# Fitting a minibinder around a tryptophan on an AraC-like protein

A tryptophan sits in the middle of this binding site, on a helical surface it shares with leucines, an arginine and an aspartate. The target is an AraC-like DNA-binding protein from Actinomycetes, possibly just one domain of it, and the binder has 75 residues. Every structure and binding outcome here is a computer prediction, not a measurement.

Target sequence: MSTGSTSRPGALAERFVKVVGKPPLTYLKDWRMTLAADLLTESTSTVTAVAHQVGYADAFGFSTAFKRFHGVNPTECRTDCRT

Starting binder: SKKEREELFKQLRKAIIEIKKDLKIVRKNPGVSRRTLEQQISIIDLFIEWARANPELVKKLEELKAKFEEVVANQ

Predicted starting complex, target first:
């Protein structure tokens, strides 16, 4: 009957996980790392400029998150992520 | 319940804030791939479903979706 009576914000996230394969906010963070790879490969912007463009205060935090997601650092990605 | 609804809306407000930041980025950067933009559009549709109990949030998400579609159209 009604599906709105349960204590399940996680139930909605669970449906998203079933369709997308990850929680919604994790997806948004991962998408931003995909965006960053586009910026690195499609432009001559510096790593620092890309970090700022995707919302990081500096290249260090950006590079750490980027490497965790992509497995390579942003400088390597600029060369290695091109196809 | 009221607590469940407020937690849902909290998550949706966070997502909207992040999507607005991403829109500003993609508007300033025409090299972003169509595939990346279309992935975000598809996810905004899922967030609209999640927001359906709150028309104000739905309206904000639909406006964001339309702006991403505009970026794709201007590719």
């Amino acid at each position: 009957m009604s599906t709105g009576s349960t204590s399940r914000p996680g139930a909605l996230a669970e449906r998203f996980v079933k369709v997308v394969g990850k929680p919604p906010l994790t997806y948004l963070k991962d998408w931003r790392m995909t965006l960053a790879a586009d910026l690195l490969t499609e432009s001559t912007s510096t790593v620092t400029a890309v970090a700022h463009q995707v919302g990081y205060a500096d290249a260090f935090g950006f590079s750490t998150a980027f490497k965790r997601f992509h497995g390579v650092n942003p400088t390597e990605c600029r060369t290695d992520c091109r196809t | 319940s009221k607590k469940e609804r407020e937690e849902l809306f909290k998550q949706l407000r966070k997502a909207i804030i992040e999507i607005k930041k991403d829109l500003k980025i993609v508007r300033k950067n025409p090299g972003v791939s169509r595939r990346t933009l279309e992935q975000q559009i598809s996810i905004i549709d899922l967030f609209i479903e999640w927001a359906r109990a709150n028309p104000e949030l739905v309206k904000k998400l639909e406006e964001l979706k339309a702006k991403f579609e505009e970026v794709v159209a201007n590719q």

Binder helices 1 and 2 meet the target around its Trp31, while the loop between them reaches target Leu35, Asp38 and Leu39. Each variant is made from, and compared with, the incumbent: the best design so far.

## Around target Trp31 and Leu35

Q: What is the verdict on T36W in binder helix 2: a help, a hindrance or neither?

A: A predicted hindrance, so the starting design stays. Binder Thr36 rests against target Trp31, hydrogen-bonds to it through its own backbone, and also bonds to target Asp38. Tryptophan spreads across target Trp31, Thr34 and Leu35 but gives up the Asp38 bond, and neighbouring contacts rearrange. The extra surface apparently cannot replace the fit of a small polar residue.

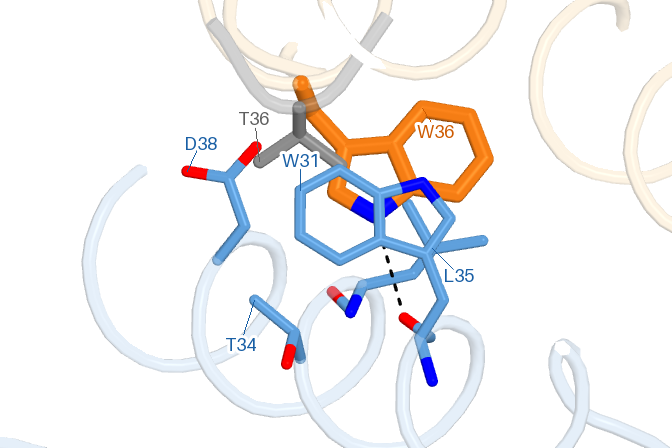
T36W beside target Trp31, Thr34, Leu35 and Asp38, with the old side chain gray, the new one orange and target residues blue. Dashes in these pictures mark polar contacts in a single prediction; the text goes by what most predictions agree on, which may be fewer bonds.

Q: Is D22W, in helix 1, expected to keep, gain or lose binding?

A: Likely to lose a great deal. Binder Asp22 touches target Trp31 and forms a salt bridge with Arg32. Tryptophan contacts both, plus target Leu28 and Leu35, but has no charge to pair with the arginine. Backbone hydrogen bonds from binder Glu18 and Thr36 also disappear. Lost charge and added bulk probably both contribute.

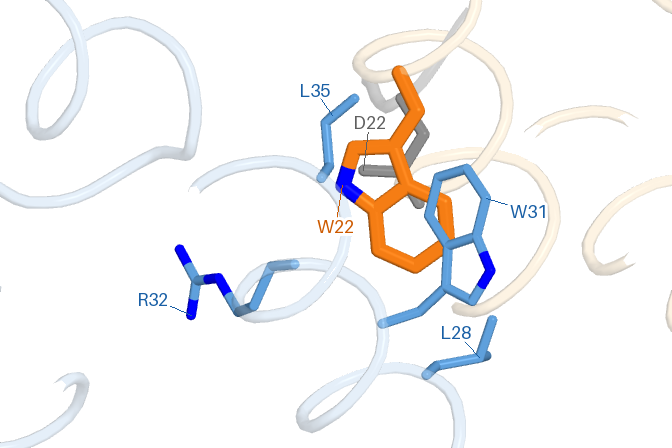
D22W with target Leu28, Trp31, Arg32 and Leu35.

Q: Is V26A, also in helix 1, affinity-enhancing, affinity-reducing or affinity-neutral?

A: Affinity-neutral, as modelled, and the mutation is not kept. Binder Val26 only grazes target Trp31 and Leu35, and alanine makes no lasting contact. There seems to be little here to lose.

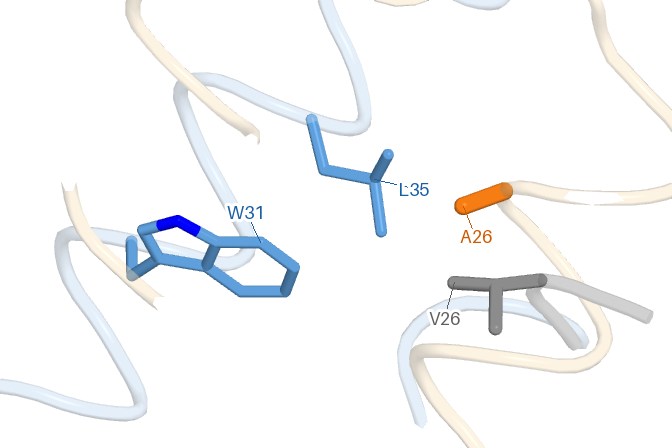
V26A with target Trp31 and Leu35.

Q: Does the loop variant V32Y bind more tightly or more loosely than the incumbent?

A: Far more loosely, by prediction. Binder Val32 nestles against target Leu35. Tyrosine extends that contact to target Asp38 and Leu39, but binder Ile25 loses its own hold on Leu35. The ring may be too large for a spot that suits a compact hydrophobic side chain.

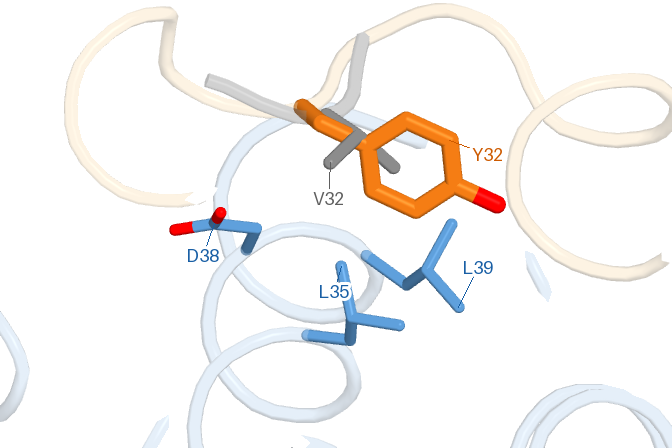
V32Y with target Leu35, Asp38 and Leu39.

## The outskirts of the interface

Q: Up, down or flat: where does P55E, in helix 3, send binding?

A: Predicted binding is flat. Neither proline nor glutamate holds a steady contact with the target, which probably explains the indifference. Proline stays.

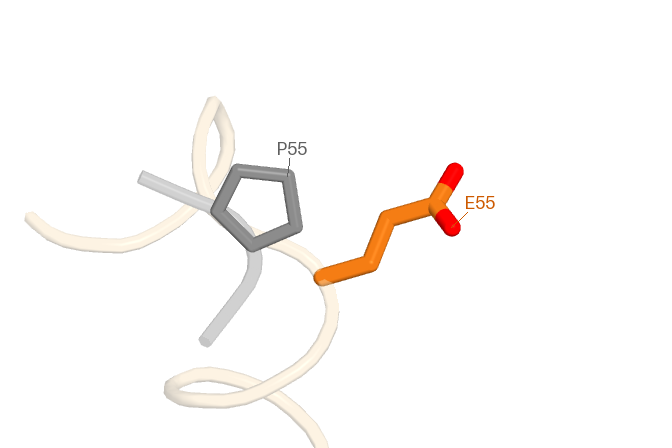
P55E, with no target residue close enough to be drawn.

Q: Does E7K, early in helix 1, help binding, hinder it or neither?

A: Neither, really, in the calculation. The mutation reverses a charge, but neither side chain engages the target consistently. The starting design remains the incumbent.

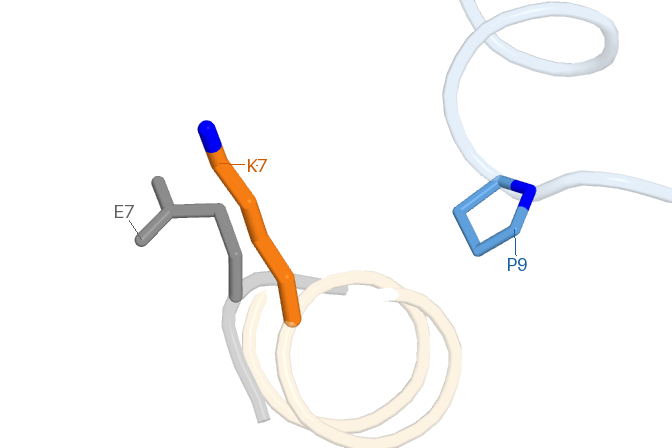
E7K with target Pro9.

## The acidic patch and the face of helix 1

Q: Should we expect the loop variant S33K to keep, gain or lose binding?

A: Likely to gain, and it becomes the incumbent. Binder Ser33 hydrogen-bonds to target Asp38 through both backbone and side chain. Lysine keeps the backbone bond and lays its longer chain against target Asp38 and Glu42. A positive charge plausibly suits this acidic patch, although no salt bridge appears in this structure.

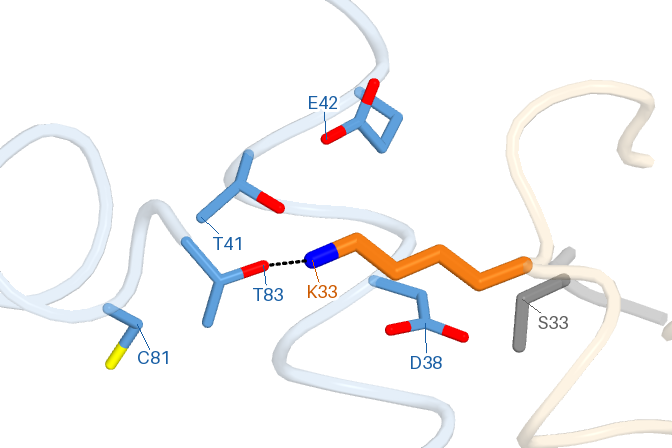
S33K with target Asp38, Thr41, Glu42, Cys81 and Thr83.

Q: How would you classify D22A in helix 1: affinity-enhancing, reducing or neutral?

A: Affinity-reducing, as computed. Alanine still touches target Trp31, but the salt bridge to target Arg32 goes, as does binder Glu18's backbone bond to that arginine. With both a small and a large uncharged replacement faring worse, the charge of binder Asp22 looks important.

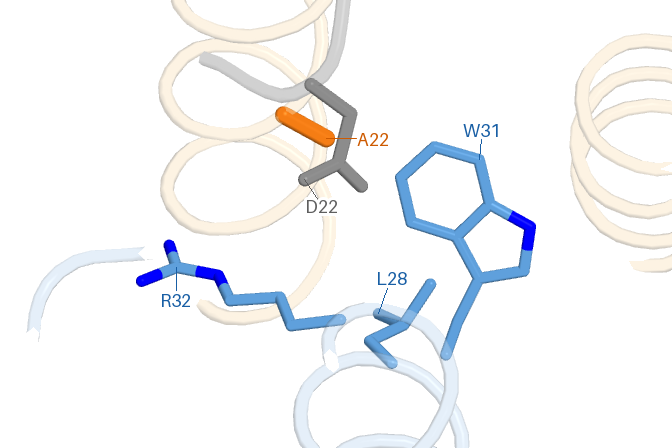
D22A with target Leu28, Trp31 and Arg32.

Q: With L8V in helix 1, is the grip tighter or looser than the incumbent's?

A: Neither; it is predicted to bind about as well, so leucine stays. Binder Leu8 lies against target Ala11, Leu12 and Arg15, and the shorter valine no longer reaches Arg15. Other contacts trade off: binder Ile19, for example, picks up target Leu28 as binder Glu18 lets it go. These small exchanges may cancel out.

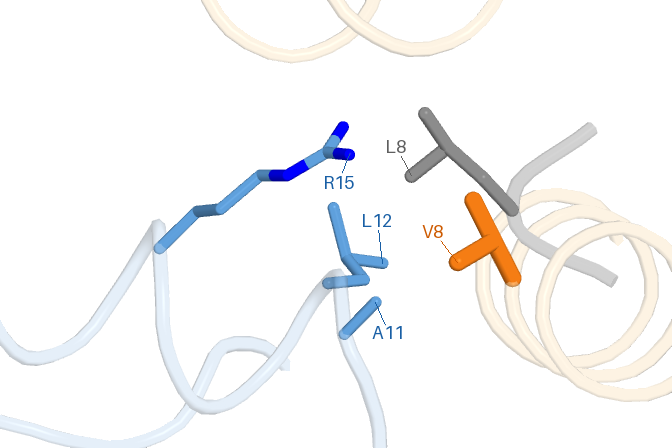
L8V with target Ala11, Leu12 and Arg15.

Q: Does binding go up, go down or stay flat with E18D in helix 1?

A: Flat, by prediction, and glutamate is retained. The shorter aspartate still touches target Leu28 but loses the salt bridge and backbone hydrogen bond to target Arg32. Those losses would suggest a penalty, so the contacts alone do not explain the result. Perhaps binder Asp22 is the arginine's more important partner.

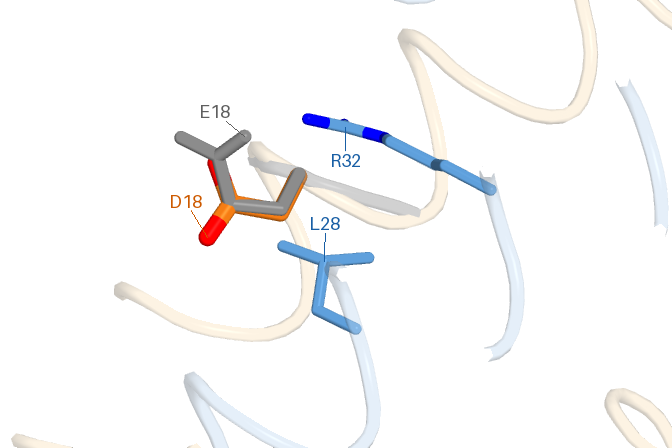
E18D with target Leu28 and Arg32.

## Along binder helix 2

Q: What is the verdict on T36Y: help, hindrance or neither?

A: A hindrance to modelled binding. Tyrosine preserves threonine's backbone bond to target Trp31 and its packing against Trp31 and Thr34, but merely touches target Asp38 where threonine hydrogen-bonds to it. Binder Lys33 also swaps its backbone bond to Asp38 for a salt bridge. A large ring seems to unsettle this polar network.

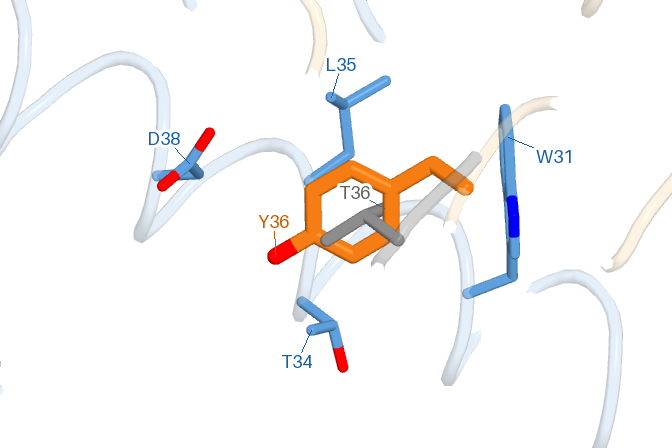
T36Y with target Trp31, Thr34, Leu35 and Asp38.

Q: Is the W50R variant expected to keep, gain or lose binding?

A: Likely to gain, and it joins S33K in the incumbent. Binder Trp50 lies on target Leu12, Arg15, Phe16 and Val19. Arginine instead hydrogen-bonds to the backbone of Lys22, in a target loop, and the binder shifts. Its Leu8 and Gln11 leave the area around target Leu12 and, together with binder Leu12, settle on target Pro24. The benefit may come from this new seating as much as from the hydrogen bond.

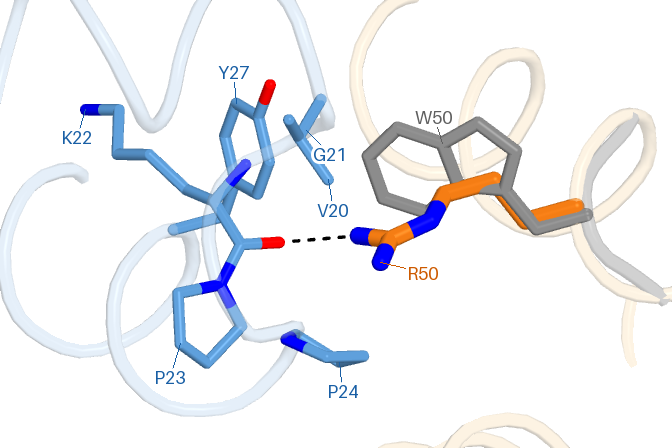
W50R, with the old binder laid onto the new pose, near target Val20, Gly21, Lys22, Pro23, Pro24 and Tyr27.

Q: On this incumbent, is T36W affinity-enhancing, reducing or neutral?

A: Strongly affinity-reducing, in the prediction. This time tryptophan retains the hydrogen bonds to target Trp31 and Asp38, but loses threonine's packing against both, keeping only that on Thr34. Binder Lys33 gains a salt bridge to Asp38. A missing Asp38 bond therefore cannot explain every setback at this position; excess size fits all the aromatic variants better.

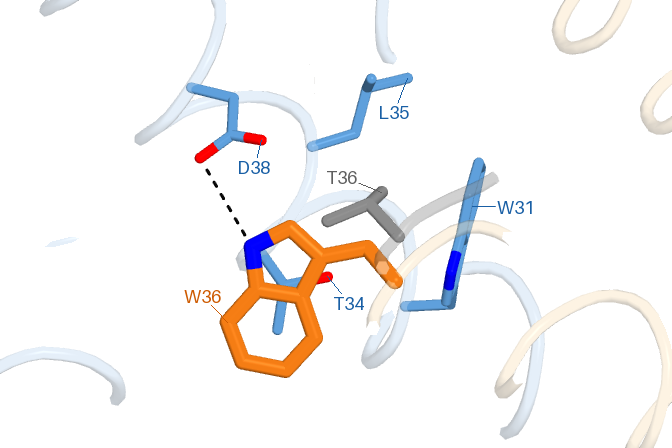
T36W with target Trp31, Thr34, Leu35 and Asp38.

## The loop between helices 1 and 2

Q: Does the G31Y variant hold the target more tightly or more loosely than the incumbent?

A: Much more loosely, as modelled. Binder Gly31 just brushes target Glu42, whereas tyrosine presses against Glu42 and Ser43. The binder moves, and although its Lys33 gains a salt bridge to Glu42, its Leu8, Gln11 and Leu12 all leave target Pro24. Glycine may allow a loop shape that supports the incumbent's seating.

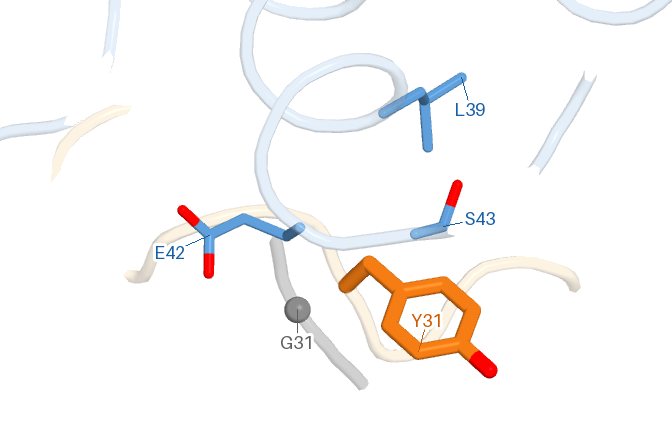
G31Y with target Leu39, Glu42 and Ser43.

Q: Up, down or flat: what does V32Y do with S33K+W50R in place?

A: Predicted binding goes sharply down. Valine and tyrosine both lean on target Leu35, so the contacts offer no explanation. A large penalty in both backgrounds does suggest that the loop accommodates this ring poorly.

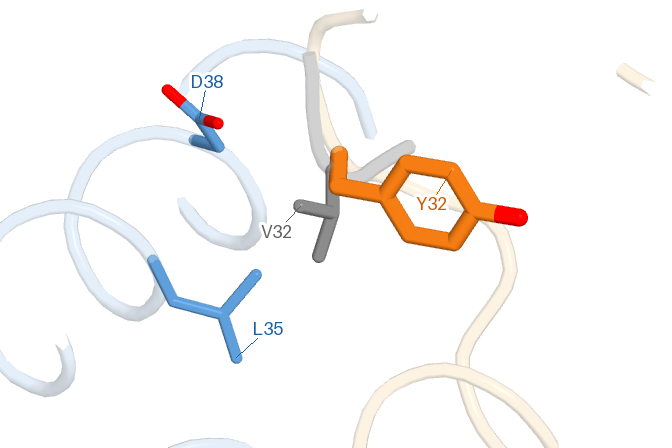
V32Y, with the old binder laid onto the new pose, beside target Leu35 and Asp38.

Q: Is K33R a help, a hindrance or neither?

A: Neither, by prediction, so lysine stays. In the incumbent, binder Lys33 lies along target Asp38 and Glu42 and hydrogen-bonds to the backbone of target Thr83. Arginine forms a salt bridge with Asp38, leaves Glu42 and simply rests against Thr83. Both offer a positive charge and a backbone bond to Asp38, which may be what counts.

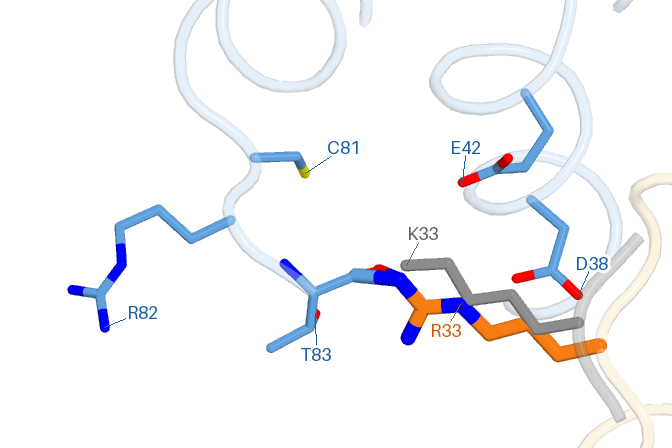
K33R with target Asp38, Glu42, Cys81, Arg82 and Thr83.

## The whole interface

The best design is S33K+W50R. It is predicted to bind far better than the starting design, and its interface is modelled with confidence.

Final binder: SKKEREELFKQLRKAIIEIKKDLKIVRKNPGVKRRTLEQQISIIDLFIERARANPELVKKLEELKAKFEEVVANQ

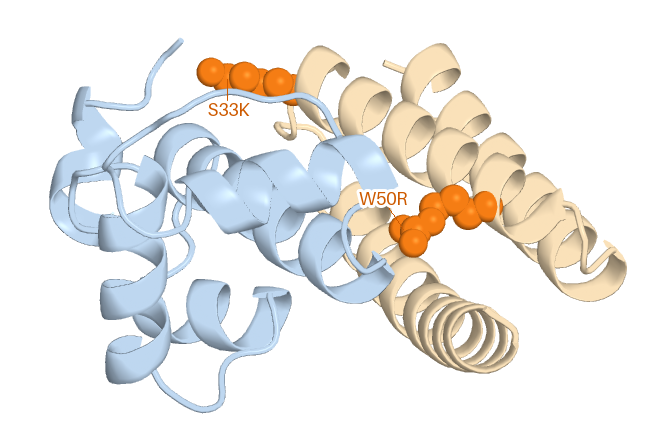
The final complex, with the target pale blue, the binder pale orange and the side chains changed by S33K+W50R as orange spheres.

What does this target want? At the centre, the predictions favor a small polar residue at binder position 36, where threonine fits against target Trp31 and Asp38, and a negative charge at binder position 22 to meet target Arg32. In the binder's loop, they favor glycine at 31, compact valine at 32 against target Leu35, and lysine or arginine at 33 beside the acidic patch.

At the other end, they favor arginine over tryptophan at binder position 50, reaching the backbone of target Lys22 while helix 1 sits on target Pro24. Binder Ile19, Ile43, Leu46 and Phe47 supply hydrophobic packing around target Tyr27 and Leu28, though no variant tests them. The mutations tried at binder positions 7, 8, 18, 26 and 55 make little predicted difference.

The things to avoid are removing the charge at binder position 22 and placing large aromatic rings at 22, 31, 32 or 36. Such rings often touch more of the target, yet every one tried lowers predicted binding.